# Side-chain swaps in a minibinder against a TIGR04076 family protein

Target, a TIGR04076 family protein from the Terrabacteria group: MSNAGEGGAKPAGGGKPLGAPRGKRPRIRVSCVDQLGACRCHHGHKPGDVFDFDRDRGKMCAMACHVGFPYIDILRYGGTVPGNEPGTAKFCCPEVDTLNVWLAEIVDE

Starting minibinder, 87 residues: SYEEFEELMFEMDDAQDYVTDLIADGEYDEAIEAVKEFVEENKDKSPQIVFYFLEYIIFFHVVIMGGKNPEFLNRLLSIYEDFRRSN

In silico complex, binder last:
Amino acid sequence: MSNAGEGGAKPAGGGKPLGAPRGKRPRIRVSCVDQLGACRCHHGHKPGDVFDFDRDRGKMCAMACHVGFPYIDILRYGGTVPGNEPGTAKFCCPEVDTLNVWLAEIVDE
Amino acid sequence: SYEEFEELMFEMDDAQDYVTDLIADGEYDEAIEAVKEFVEENKDKSPQIVFYFLEYIIFFHVVIMGGKNPEFLNRLLSIYEDFRRSN
């Protein structure tokens, strides 16, 4: 009864990882801030959606996570993405028919 | 299925998080062991996921961490080449 599996199986992206990060990196918030293109997102994402990149990856489109990883790691290790406020980076989905625009931000909480 | 592929991508992402944290901390031997474990556990599920993973770990070390441990890079490249020749 202490388990949180009311919806059945493990969340998307579940399974046993090799290990967990040791908590030395800042948390990254990823928000959908715009949606371009002729079609709506097949994963149901829309502007206003907000995710914790470390805890909510199973709730985000896997391709958005994949293309976002270099930006996230740049921010995590003290880099700056040209054209962005320090501690932030925008990137977009790789799909031409629906381009969600994502904002990554360092958060301390 | 796409859902199965998506699950493998998330598992790869979790492994990337773990290994990159080790690399950033200079724990290169542990990182290599984790890389080998991921390759062994996933090579029969999806070679493409293993290539994605190895390529990202190499990218992370070279580009994000500045390639500051050449021996570690050589070990990563050896793992990558052995896997490439087998797949």

The site combines a largely nonpolar helical surface (target A62, H66, F69, P70, I74 and Y77) with a basic patch (target R25, R57 and R76) and a loop running from target L18 to R22. Binder helix 1 spans these regions, helix 2 meets the loop, and helix 3 lies against the helical surface.

All structures and binding outcomes here come from a prediction model, and nothing has been measured in an assay. Each mutant is made from and compared with the current lead, meaning the best design so far.

## A24->L

With A24->L in helix 1, predicted affinity is lower than for the starting design. Both side chains lie against target Y77, but the binder shifts, taking its D17 off target F69 and its Y18 off target L18 and G19. The extra bulk may be hard to fit without disturbing the rest of the helix.

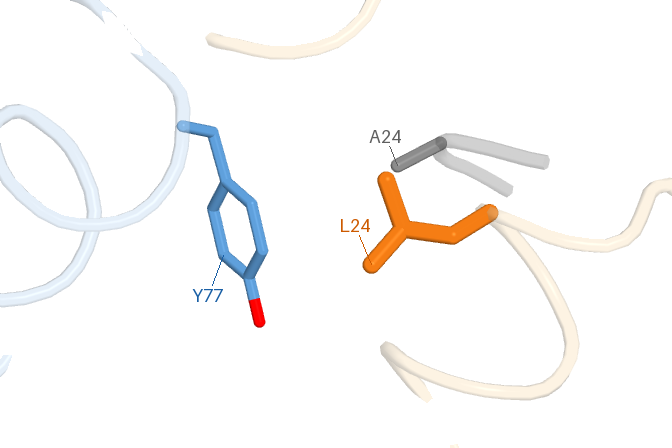
A24->L beside target Y77, with the old side chain in gray, the new one in orange and the target in blue. These views use one predicted model apiece and draw its polar contacts as dashes; only those that persist from model to model count as bonds in the text.

## Y18->F and E37->K

Pairing Y18->F in helix 1 with E37->K in helix 2 leaves predicted affinity about the same. Phenylalanine keeps target L18 but gives up G19 and A20, while lysine loses the glutamate's contact with target L18. The pose adjusts and binder L22 reaches target R22, which may compensate.

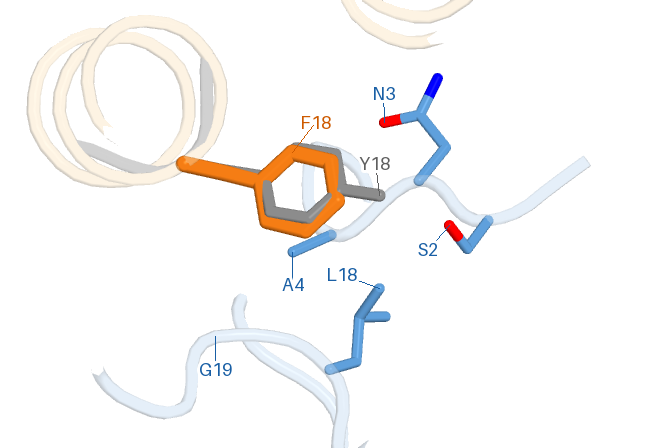
Y18->F near target L18 and G19, with the old binder laid onto the new pose.

## D25->S

The helix 1 swap D25->S scores about level with the current lead. Aspartate has no steady partner, whereas serine hydrogen-bonds to the backbone of target G23. As the binder shifts, however, its Y18 leaves the target loop, so one interaction seems to be traded for another.

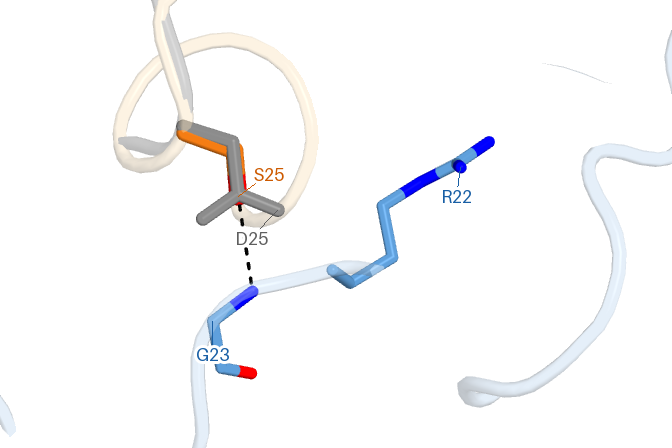
D25->S near target R22 and G23, with the old binder overlaid on the new pose.

## E7->R and Y18->L

Predicted affinity hardly moves with E7->R and Y18->L, both in helix 1. Position 7 has no stable contact in either form. The new leucine drops the tyrosine's contacts with target L18, G19 and A20, and binder D21 and E30 release target R22. This much of the grip on the loop appears dispensable.

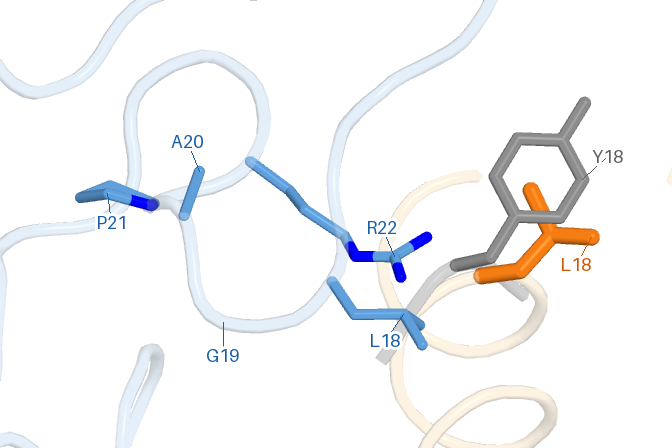
Binder Y18->L with the target stretch from L18 to R22.

## D21->T

D21->T, in helix 1, roughly ties with the current lead. Aspartate rests against target P21 and hydrogen-bonds to the R22 backbone. Threonine bonds to target R25 instead, while binder T20 loses its own bond to that arginine. The polar network rearranges with no evident benefit.

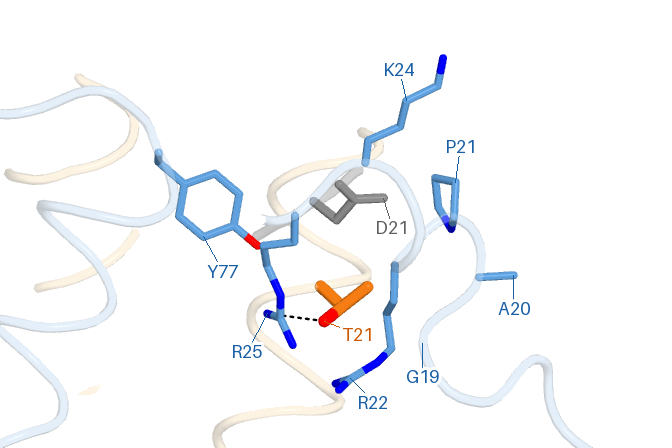
D21->T among target residues including P21, R22 and R25.

## M65->L

Swapping M65->L in helix 3 makes no real difference to predicted affinity. Leucine covers target Y77 as methionine does, and the only loss is between binder F10 and target R57. Either aliphatic side chain seems adequate beside this ring.

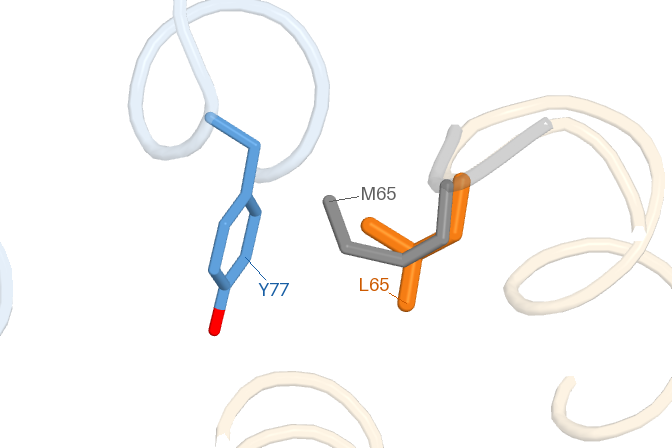
M65->L next to target Y77.

## F10->N and M12->L

The helix 1 mutant with F10->N and M12->L scores on a par with the current lead. Phenylalanine lies across target R57, G58 and A62, but asparagine only grazes A62. Meanwhile, leucine sits more firmly against target H66 than methionine does, and binder D13 gains a hydrogen bond to that histidine. Gains and losses may cancel, so this does not show that F10 is expendable alone.

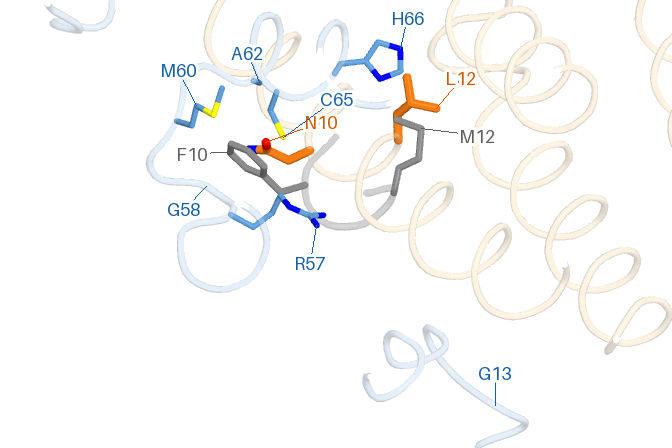
F10->N and M12->L with target residues including R57, G58, A62 and H66.

## I64->R

I64->R in helix 3 scores below the current lead. Isoleucine nestles against target I74 and Y77. With arginine, the binder cannot be placed reliably, so there are no new contacts to interpret. A plausible explanation is that a long, charged side chain suits this nonpolar spot poorly.

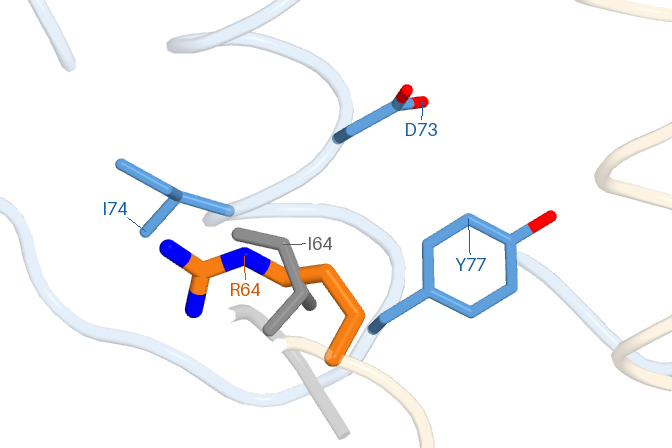
I64->R with target D73, I74 and Y77.

## D17->S and A24->M

Predicted affinity is far lower when helix 1 carries D17->S and A24->M. In the current lead, D17 forms salt bridges with target R25, R57 and R76, and A24 touches target Y77. The mutant's placement is too uncertain to read. Serine cannot balance that cluster of positive charge, and methionine adds bulk where leucine also fares poorly, so either swap or both could be responsible.

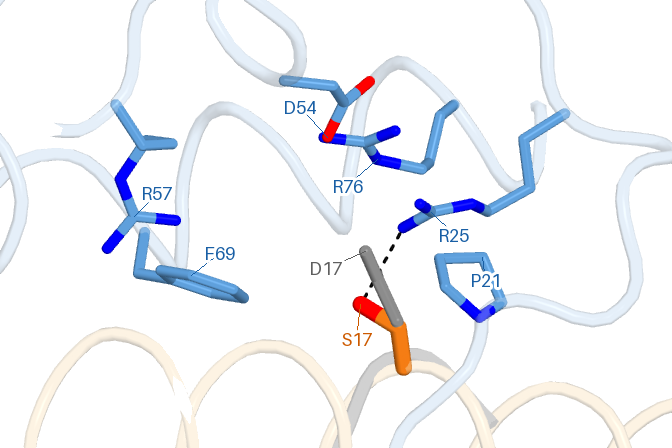
D17->S amid target residues including R25, R57 and R76.

## A34->V and I64->Y

Combining A34->V in helix 2 with I64->Y in helix 3 lowers predicted affinity. Position 34 only skims target L18 either way. Tyrosine keeps target I74, adds D73 and hydrogen-bonds to the P70 backbone, but loses Y77. The binder moves, and its E30 and E37 lose their loop contacts. Together with the arginine result, this suggests position 64 prefers a compact nonpolar residue, although valine may contribute.

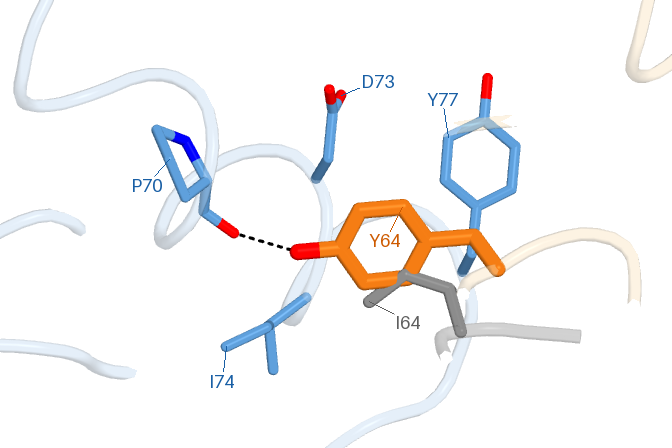
I64->Y with target P70, D73, I74 and Y77.

## E11->K and E37->R

With E11->K in helix 1 and E37->R in helix 2, the mutant scores above the starting design and becomes the current lead. Position 11 stays peripheral, brushing target K10 before and G14 and G15 after. Arginine retains the contact with target L18 and extends to K16.

Since target K16 is also positive, that contact is more plausibly a matter of shape than of charge attraction. The earlier lysine at 37 finds no steady partner, which also hints that charge alone is insufficient. Neither swap is tested separately, and both carry forward.

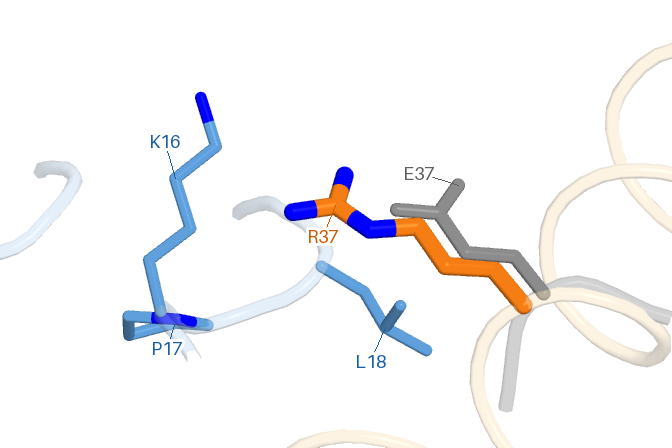
E37->R alongside target K16, P17 and L18.

## Y52->W

Predicted affinity is higher with Y52->W in helix 3, so this swap joins the current lead. Both rings lie against target H66, but tryptophan offers a broader face. Binder M9 also gains target M63 and binder D13 reaches target R57, while binder D17 leaves target P21. A closer fit around the histidine is a reasonable reading.

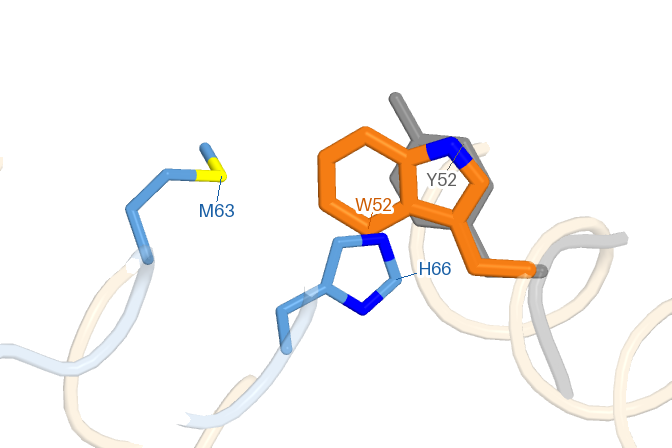
Y52->W beside target M63 and H66.

## D13->F

D13->F in helix 1 scores above the current lead and is carried forward too. Aspartate touches target R57 and F69. Phenylalanine keeps both and spreads across target A62, C65 and H66, although binder E6 loses A62. Burying a carboxylate is costly because it must shed water, so a nonpolar ring probably suits this surface better as well as covering more of it.

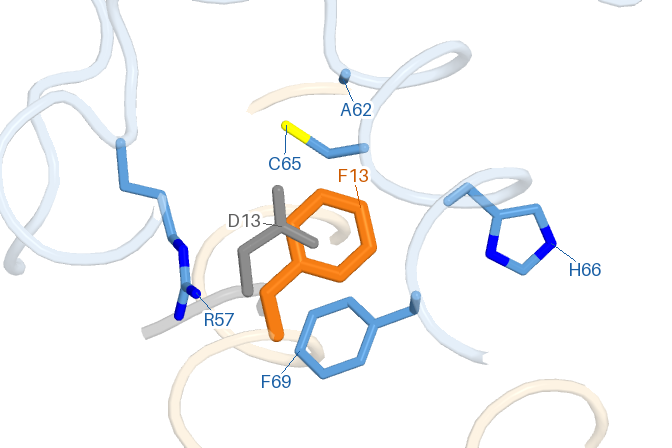
D13->F with target R57, A62, C65, H66 and F69.

## T20->A

After T20->A in helix 1, predicted affinity is essentially unchanged. The hydroxyl's hydrogen bond to target R25 disappears, and alanine only just reaches target Y77. In the shifted pose, binder D21 forms a salt bridge with target R25, perhaps replacing the lost bond.

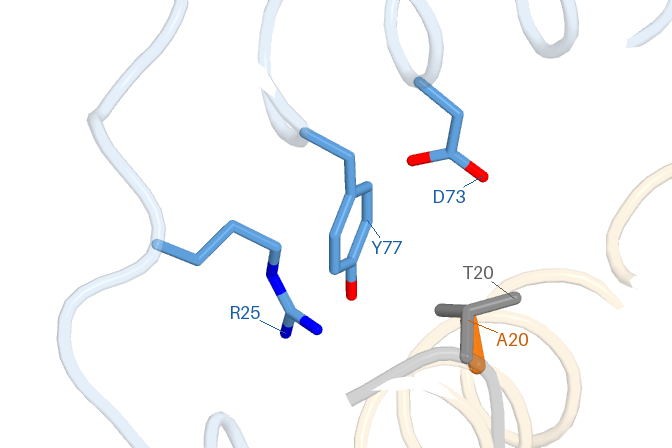
T20->A near target R25, D73 and Y77.

## E33->D

The helix 2 mutant E33->D scores much like the current lead. Neither residue holds a contact with the target, and shortening the side chain preserves its charge, so little changes from the target's point of view.

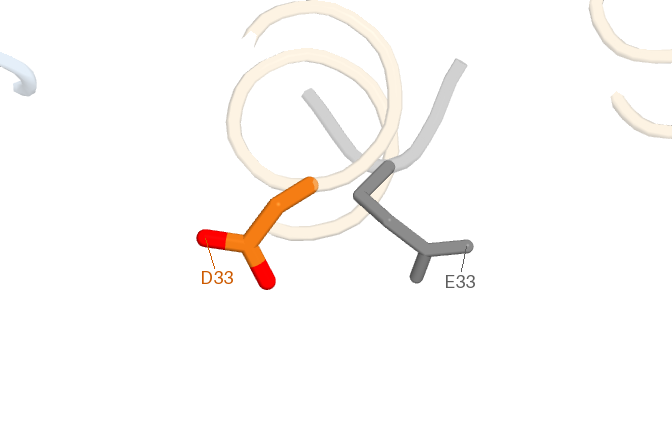
E33->D, with no target residue close enough to draw.

## M12->K and D25->E

Together, M12->K and D25->E in helix 1 give about the same predicted affinity. Lysine turns a glancing contact with target H66 into a hydrogen bond. Position 25 remains on the fringe, near target R22 before and G23 after. The new bond brings no evident gain, possibly because it replaces bonds to water.

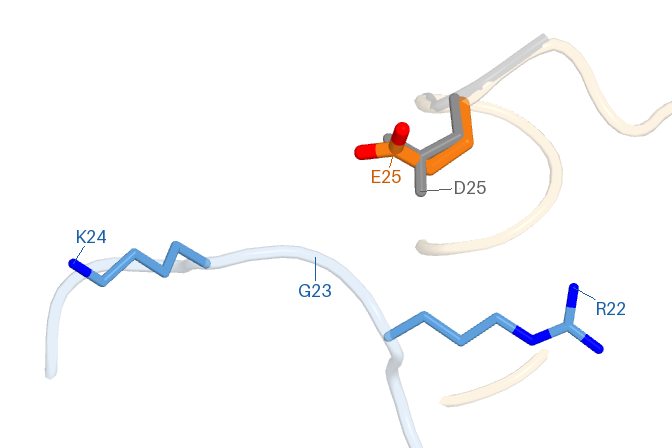
D25->E beside target R22, G23 and K24.

## D14->A

D14->A in helix 1 scores roughly even with the current lead. A salt bridge to target R57 gives way to a faint touch, and binder E6 regains target A62. Binder D17 still pairs with that arginine, which may explain why D14 can be spared.

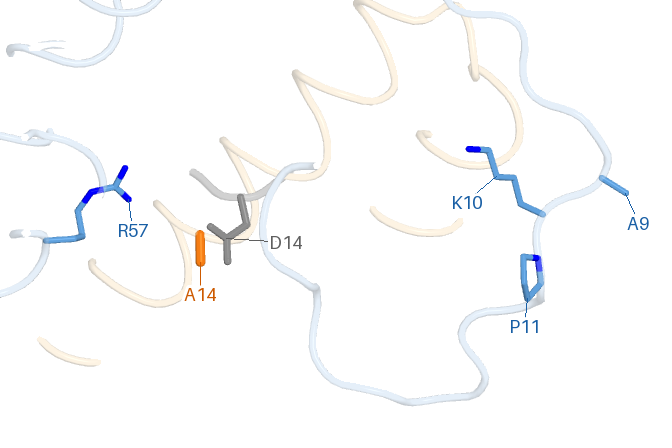
D14->A with target A9, K10, P11 and R57.

## Q48->M

Predicted affinity holds steady with Q48->M in helix 3. Neither glutamine nor methionine engages the target consistently, so the added hydrophobic surface apparently has nothing there to cover.

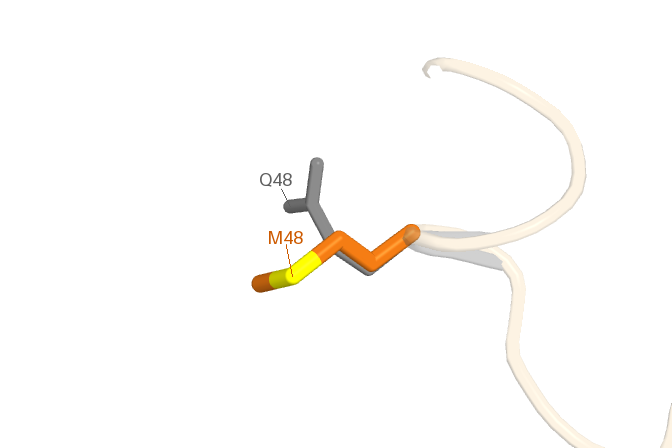
Q48->M, with no target residue within drawing range.

## D21->N and F38->L

The mutant carrying D21->N in helix 1 and F38->L in helix 2 scores below the current lead. Asparagine loses the aspartate's hold on target P21 and R22, keeping only marginal contact with target R25 and Y77. Leucine loses the phenylalanine's contact with target L18, and binder Y18 and E30 also give up loop contacts.

Because D21->T is tolerated in the starting design, the missing charge alone is an unconvincing cause. Loosening the loop at several points, including position 38, may matter more, but the swaps cannot be separated.

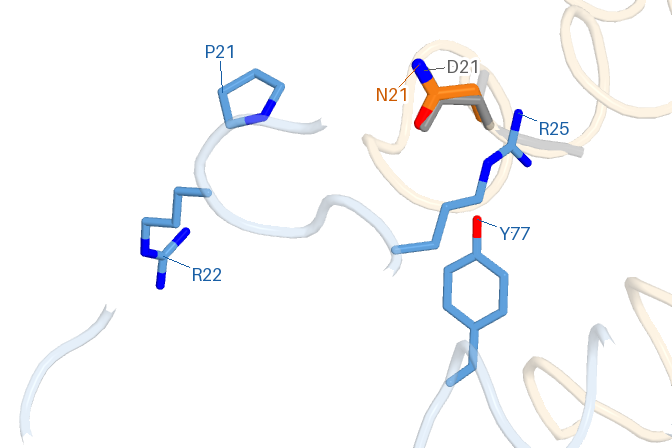
D21->N with target P21, R22, R25 and Y77.

## The final design

The best design overall carries E11->K, D13->F, E37->R and Y52->W. Its predicted affinity is far higher than the starting design's, and its interface is modelled with confidence.

Final sequence: SYEEFEELMFKMFDAQDYVTDLIADGEYDEAIEAVKRFVEENKDKSPQIVFWFLEYIIFFHVVIMGGKNPEFLNRLLSIYEDFRRSN

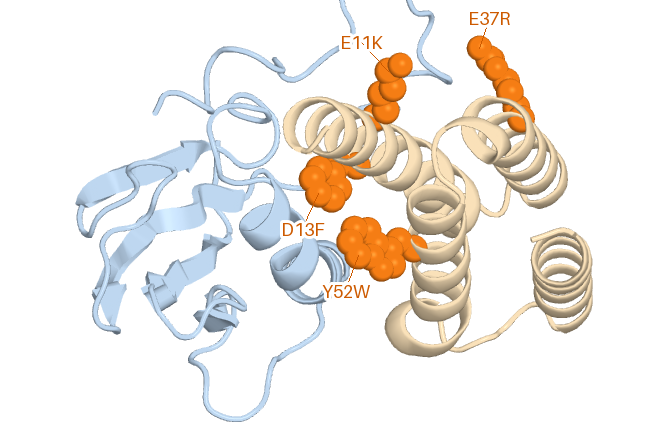
The whole final complex, with the target in pale blue, the binder in pale orange and side chains that differ from the start as orange spheres.

## What this target wants from a binder

The predictions most clearly favor broad aromatic coverage of the target helix from A62 to F69. Binder F13 and W52 each help as single swaps, with M9 and F10 covering neighboring surface. Further along, binder Y56, F59, F60 and I64 line the target from F69 to Y77, though the first three are untested. Binder position 65 accepts methionine or leucine.

An acid at binder position 17, facing target R25, R57 and R76, looks worth keeping, although its removal is only tested alongside another swap. The surrounding polar residues are more forgiving, as D14->A, T20->A and D21->T are each tolerated. Toward the target loop, the predictions favor binder K11 and R37 as a pair, while position 18 tolerates other hydrophobic residues.

They disfavor extra bulk at binder position 24, arginine or probably tyrosine at 64, and replacing D21 and F38 together. Extra hydrogen bonds at the rim and swaps at positions that never reach the target bring no clear predicted gain.